User: A phenylalanine stands out near the target's C-terminus, in a helix it shares with charged and aliphatic residues. What does a binder need in order to sit against it?

The target is a Fido domain-containing protein from Fusobacterium, possibly a single domain of it: MDYQLKNSNSDGEKLKIILEYHIKFERIHPFSDGNGRTGRLIMLALMLENNLTPFVITVENKAKYMDILRNQDIESFVGLVEPLMEEEKKRIIAFKKLSNLQI

The starting design is an 88-residue minibinder: SNAFETAFKRASEGNQEALYMYLRMLKYFDPENAEVIDRLRELSEKPKVPERIRAELREILEAVDAGKITAEEAAERIASFAERIANQ

The predicted pose of the binder on its target:
Amino acid sequence: MDYQLKNSNSDGEKLKIILEYHIKFERIHPFSDGNGRTGRLIMLALMLENNLTPFVITVENKAKYMDILRNQDIESFVGLVEPLMEEEKKRIIAFKKLSNLQI
Amino acid sequence: SNAFETAFKRASEGNQEALYMYLRMLKYFDPENAEVIDRLRELSEKPKVPERIRAELREILEAVDAGKITAEEAAERIASFAERIANQ
């Protein structure tokens, strides 16, 4: 995995590689810790290492996420994750502004 | 792993993006691991971490020490707190 990720890759290319690895990981080791925590931790660590904003699969999106894994549907996975990453970027900006306020 | 260690270090030094990312991702660590609680306790003592965050950490850690909540519940609580700040 790490040897496929290069500094010259665009963020979109890096994201797709990481998500493809996650799909493959969960197919070989389906929820190895009982709820998929290990595979998600690896994916999020790779995102941080590659300067991609991490995301969280919400309860609202869990059924869609499970279908993506079942069908190995990388394009739907990208489509699910990109909006979640954008939401998290907005939260980071707000957090930087609001975390220091005395309330 | 190494990315999470870097995030923790940067958060401890006052980097707000690193702090947010660390707190939001903490629940993906093993919540039963004493390391999770130790890391939260370290952050609660770092003067460059905003007091608003440190105060909530102290309340969470007091509840953990009293046996009122688990490490998993502590991780969920601080991640939710960071998210609530970010949604205001």

Advisor: That residue is the target's Phe95, which initially meets binder residues Leu19, Tyr20, Ile53 and Ile85. Another target helix presents Leu41, Leu44 and Leu48 to the binder's first two helices. All structures and binding effects here are computed predictions, not measurements.

User: The first step substitutes Ala86 to Asn in the binder's last helix. What happens?

Advisor: It comes out behind in the prediction. Alanine rests against the target's Arg91, whereas asparagine meets Ala94 instead, and contacts with the target's Leu48 and Asn100 disappear elsewhere. A larger, polar group may fit poorly here. The starting design remains the current lead.

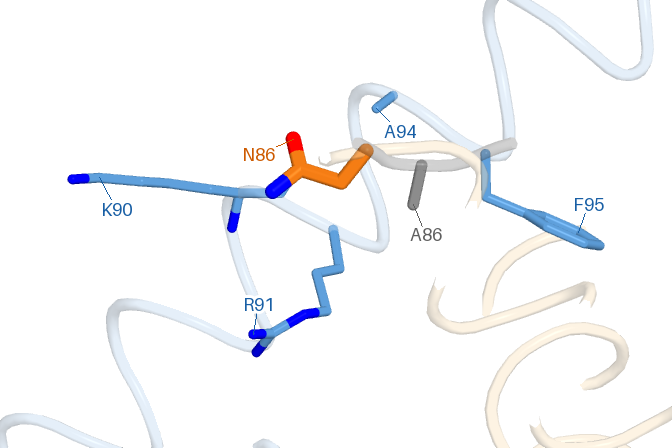
Binder Ala86 to Asn, with the old side chain gray, the new one orange, and target residues including Arg91 and Ala94 blue. These views use one predicted model apiece and draw its polar contacts as dashes; the text follows the consensus of the predictions, so the two can differ.

User: What about Glu17 to Thr in the second helix, with Asp30 to Pro in the following loop?

Advisor: The pair is predicted to stabilize the complex greatly and becomes the current lead. Thr17 keeps the contact with the target's Ile92 and adds a hydrogen bond to Lys96. Asp30 has no steady partner, but Pro30 makes a backbone hydrogen bond to the target's Arg37, perhaps helped by a stiffer loop. Binder Arg10 and Gln16 also gain hydrogen bonds. Neither substitution can be credited alone.

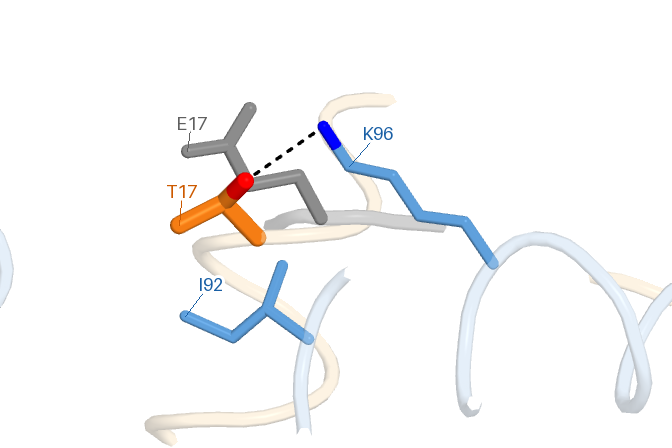
Binder Glu17 to Thr beside target Ile92 and Lys96.

User: And reversing a charge, Glu51 to Lys?

Advisor: Predicted affinity is essentially unchanged, so Glu51 stays. Glutamate has no stable contact, while Lys51 forms a backbone hydrogen bond with the target's Asn100. Binder Gln16 loses its own bond to Asn100, so gains and losses may cancel.

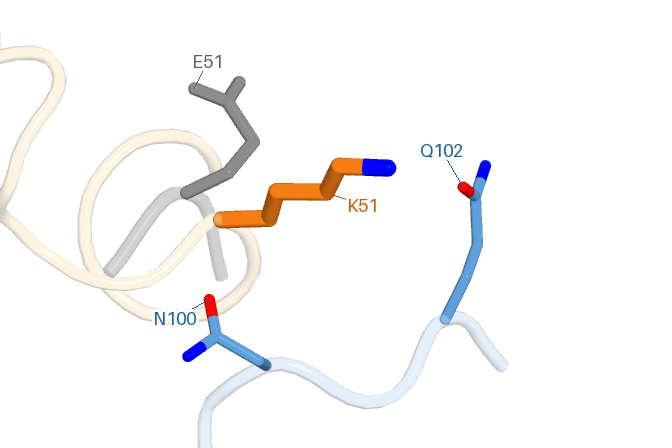
Binder Glu51 to Lys near target Asn100 and Gln102.

User: Suppose two loop prolines change, Pro30 to Asn and Pro50 to Gly.

Advisor: That is expected to reduce affinity sharply, and both prolines stay. In the current lead they contact the target's Arg37 and Ser99, respectively. The variant cannot be placed reliably on the target, so its contacts are unknown. Looser loops are a plausible cause, since proline restricts the backbone and glycine frees it.

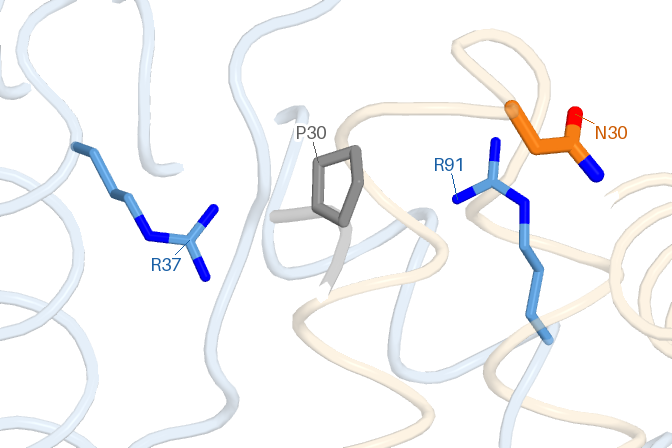
Binder Pro30 to Asn, with the variant overlaid on the earlier design's pose, near target Arg37 and Arg91.

User: How does Thr6 to Val fare in the first helix?

Advisor: It comes out ahead in the prediction and joins the current lead. Threonine touches the target's Leu48, and valine reaches both Leu48 and Glu49. Swapping a hydroxyl for a methyl preserves the shape while probably giving the leucine a better nonpolar partner.

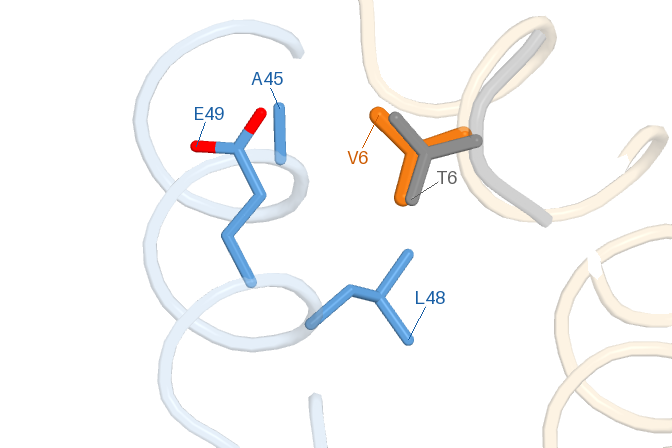
Binder Thr6 to Val with target Ala45, Leu48 and Glu49.

User: What follows from Leu23 to Phe, Met25 to Leu and Ile85 to Leu together?

Advisor: They are expected to enhance affinity, and all three carry forward. Phe23 grazes the target's Phe95, where leucine has no steady contact. Leu25 only brushes target Leu41 and Leu44, whereas methionine packs against Leu44. Leu85 keeps target Phe95 and Leu98 and adds Ser99.

The binder's N-terminus also settles in: Asn2 meets the target's Leu41, and Ala3 forms a backbone-to-backbone hydrogen bond with it. Better overall packing seems likely, though the individual contributions are unresolved.

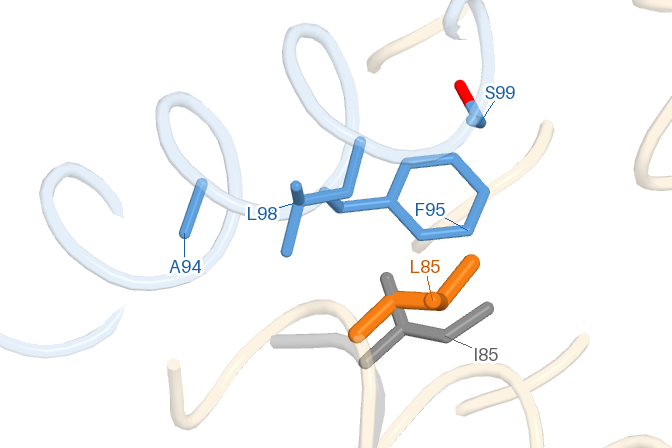
Binder Ile85 to Leu among target Ala94, Phe95, Leu98 and Ser99.

User: What does Gln16 to Lys do in the second helix?

Advisor: It comes out level in the prediction, and Gln16 is retained. Lysine still lies against the target's Lys96 but gives up glutamine's hydrogen bond to Asn100, suggesting that this bond contributes little.

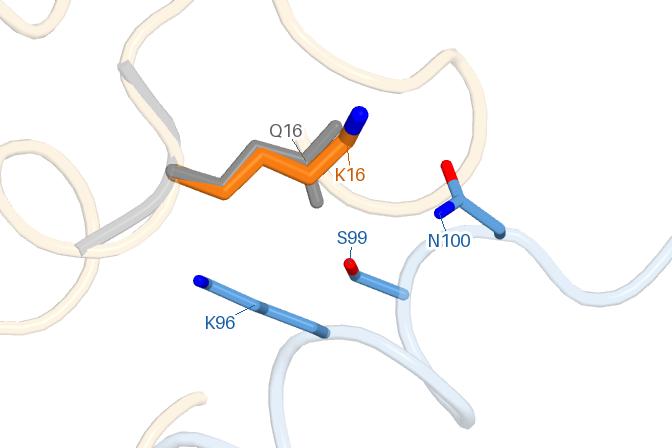
Binder Gln16 to Lys beside target Lys96, Ser99 and Asn100.

User: And an aromatic ring in the loop after that helix, Glu32 to Tyr?

Advisor: No real change in affinity is expected, so the current lead stands. Glutamate only skims the target's Arg37, and tyrosine finds no lasting partner for its ring.

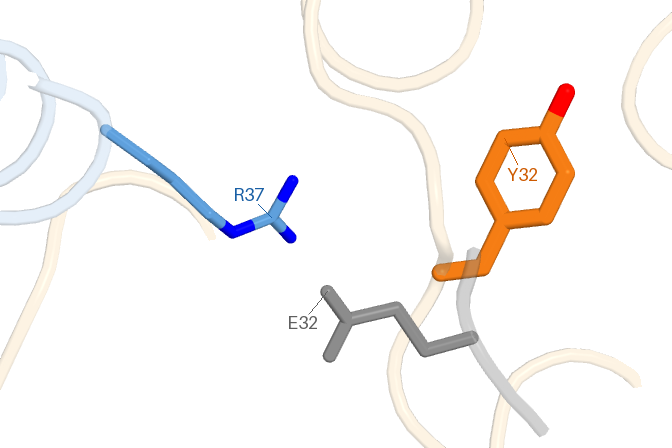
Binder Glu32 to Tyr near target Arg37.

User: What if Asn2 to Phe accompanies Ile53 to Leu?

Advisor: The combination is predicted to destabilize the complex severely and is dropped. Leu53 keeps isoleucine's contacts with the target's Phe95 and Ser99. Phe2, however, moves from the target's Leu41 to Ala45, while binder Ala3 and Phe4 lose their Leu41 bond and packing, respectively. This suggests a displaced N-terminus, without clearing Leu53 of blame.

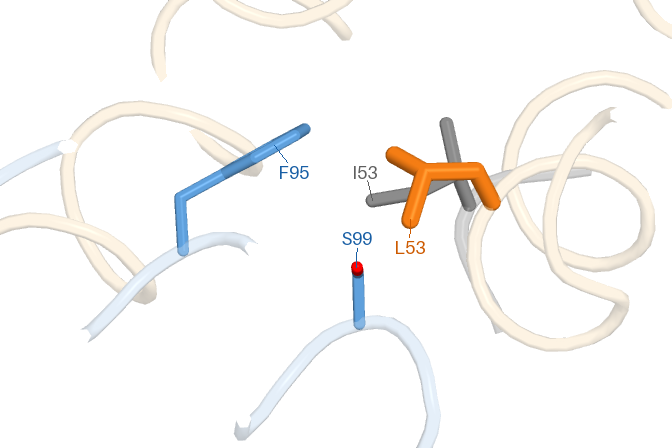
Binder Ile53 to Leu against target Phe95 and Ser99.

User: How about Thr17 to Trp with Glu51 to Ser?

Advisor: This variant falls behind in the prediction and is set aside. Tryptophan retains the target's Ile92 but lacks threonine's hydrogen bond to Lys96. Position 51 merely shifts a faint contact from target Gln102 to Ile103. The lost bond or the added bulk at 17 seems the likelier cause, though neither is isolated.

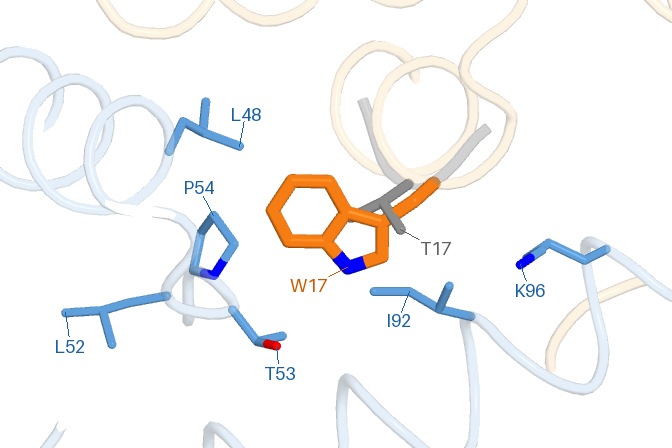
Binder Thr17 to Trp with target residues including Pro54, Ile92 and Lys96.

User: Does Asn87 to Gln matter, at the end of the last helix?

Advisor: Predicted stability hardly moves, and Asn87 stays. Its marginal contact with the target's Arg91 disappears with the longer amide, apparently at little cost.

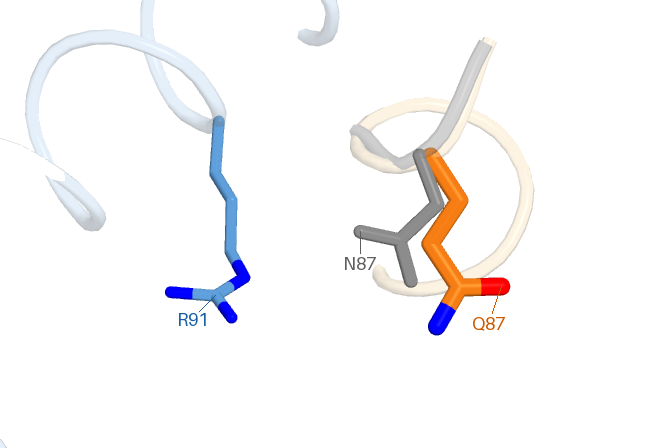
Binder Asn87 to Gln near target Arg91.

User: What comes of combining Arg10 to Gln, Met21 to Tyr and Pro30 to Asp?

Advisor: Together they are expected to reduce affinity, so none is kept. Gln10 preserves the hydrogen bond to the target's Leu48 backbone and adds packing there. Tyr21 keeps target Pro54, adds Ile92 and hydrogen-bonds to Glu88. But Asp30 loses the bond to target Arg37, and binder residues 2 to 4 lose packing and a backbone bond at Leu41. Those losses may outweigh the gains.

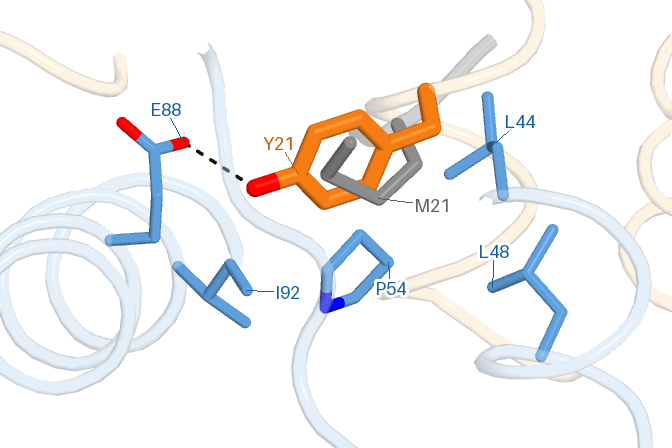
Binder Met21 to Tyr with target residues including Pro54, Glu88 and Ile92.

User: And a little more bulk in the first helix, Ala7 to Val?

Advisor: The complex is predicted to be destabilized, so Ala7 remains. Valine packs against the target's Leu48, which alanine scarcely reaches. Yet binder Asn2 leaves target Leu41, and Ala3 loses both its Leu41 bond and its Leu44 contact. The branched side chain may nudge the helix out of place.

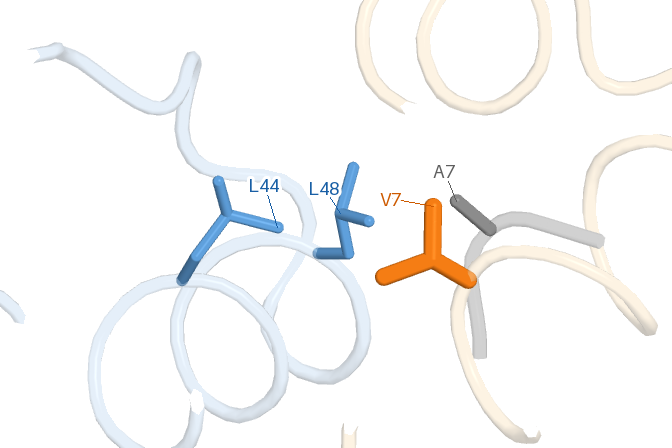
Binder Ala7 to Val beside target Leu44 and Leu48.

User: What happens with Asn2 to Ile and Gln16 to Asp?

Advisor: They come out far behind in the prediction and are discarded. Asp16 keeps glutamine's contacts with the target's Lys96 and Asn100. Ile2, like Phe2, moves from target Leu41 to Ala45, and binder Ala3 again loses its backbone bond. The repetition implicates large hydrophobic residues at position 2, although each comes with another substitution.

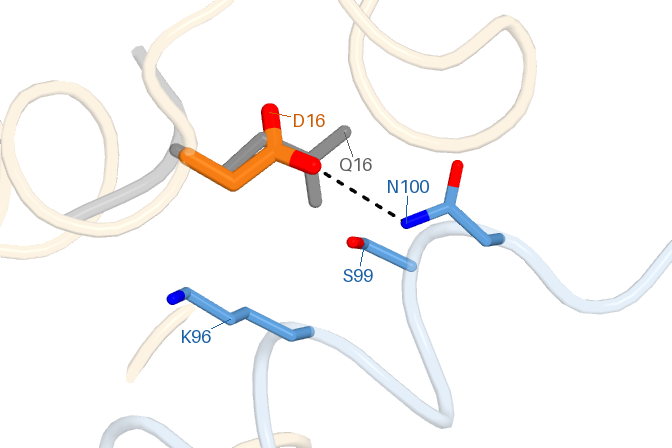
Binder Gln16 to Asp with target Lys96, Ser99 and Asn100.

User: What about Ala3 to Leu on its own?

Advisor: A large reduction in affinity is expected, and alanine stays. Leucine touches the same target residues, Leu41, Leu44 and Ala45, but the backbone hydrogen bond is gone. Binder Asn2 also loses target Leu41, and Val6 loses Ala45. Even on this hydrophobic patch, a small side chain seems necessary for the backbones to approach closely.

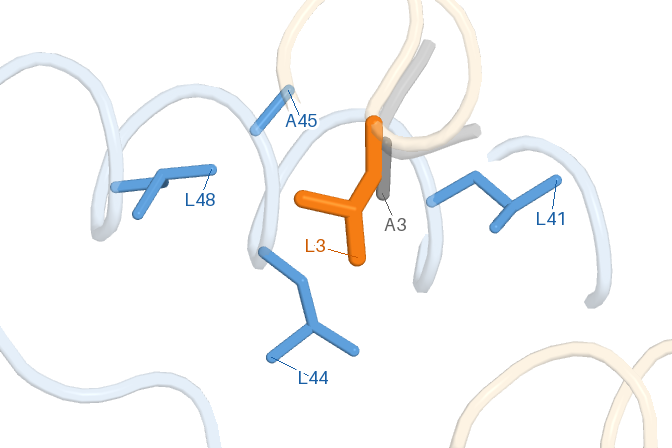
Binder Ala3 to Leu among target Leu41, Leu44, Ala45 and Leu48.

User: How does Glu32 to Asn compare?

Advisor: It ties with the current lead in the prediction and is not adopted. Glutamate's faint contact with the target's Arg37 goes, as does binder Pro30's bond to that arginine. Neither appears essential.

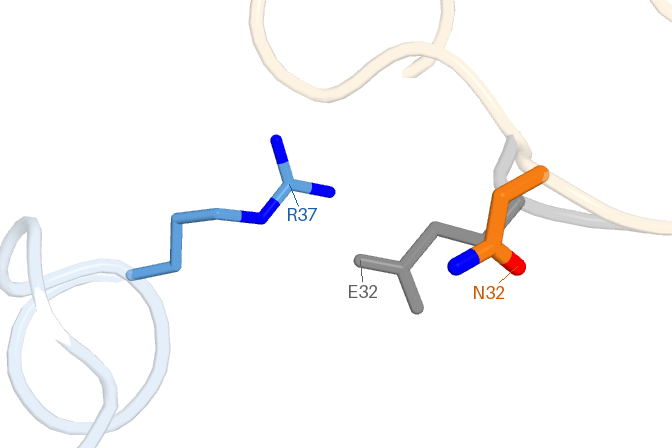
Binder Glu32 to Asn near target Arg37.

User: And Arg24 to Asn in the second helix, with Pro30 to Trp?

Advisor: The pair is predicted to destabilize the complex and is not carried forward. Arg24 packs against the target's Val56 and forms a salt bridge with Glu88, despite lying near the like-charged Arg91. Asparagine offers only a hydrogen bond to Glu88. Trp30 retains the backbone bond to target Arg37, but binder Asn2 and Ala3 lose their Leu41 packing and bond, respectively. The missing salt bridge and the shifted N-terminus could both contribute.

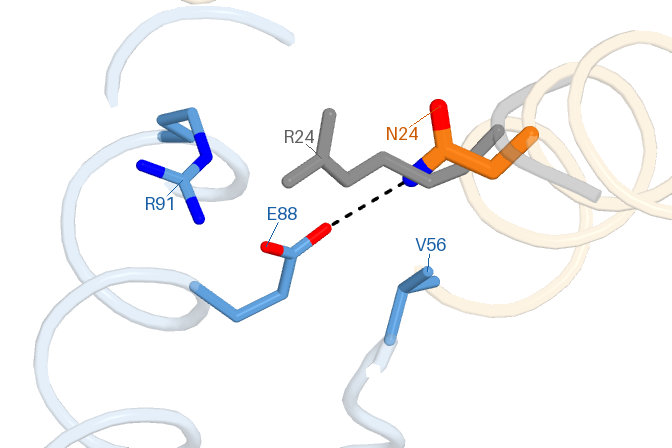
Binder Arg24 to Asn with target Val56, Glu88 and Arg91.

User: Which design is best overall, and what does this target want?

Advisor: The best carries Thr6 to Val, Glu17 to Thr, Leu23 to Phe, Met25 to Leu, Asp30 to Pro and Ile85 to Leu. It comes out far ahead of the start in the prediction, with a confidently modelled interface.

Its sequence is: SNAFEVAFKRASEGNQTALYMYFRLLKYFPPENAEVIDRLRELSEKPKVPERIRAELREILEAVDAGKITAEEAAERIASFAERLANQ

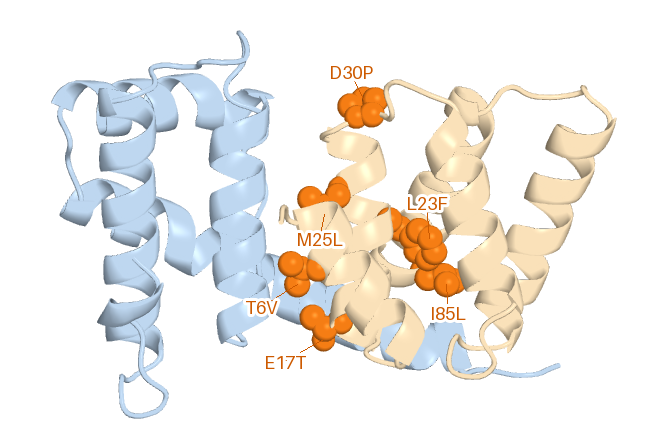
The whole final complex, with the target pale blue, the binder pale orange and side chains that differ from the start as orange spheres.

The predictions favor nonpolar cover for two target patches. Phe95 is surrounded by binder Leu19, Tyr20, Ile53, Ala82 and Leu85. The helix bearing Leu41, Leu44 and Leu48 takes binder Phe4, Val6 and Phe29, with small alanines at 3 and 7 and asparagine at 2. Every variant seen to lose the backbone bond between binder Ala3 and target Leu41 falls behind.

Around these patches, the predictions favor binder Thr17 bonding to target Lys96, Arg24 pairing with Glu88, a small Ala86 against Arg91, and prolines at 30 and 50, though only Ala86 is tested alone. Binder positions 32, 51 and 87 tolerate the single substitutions tried, as does 16 with lysine. The main things to avoid are extra bulk at 2, 3 and 7, loosening both proline loops, and gaining a local contact at the expense of the first helix's close fit.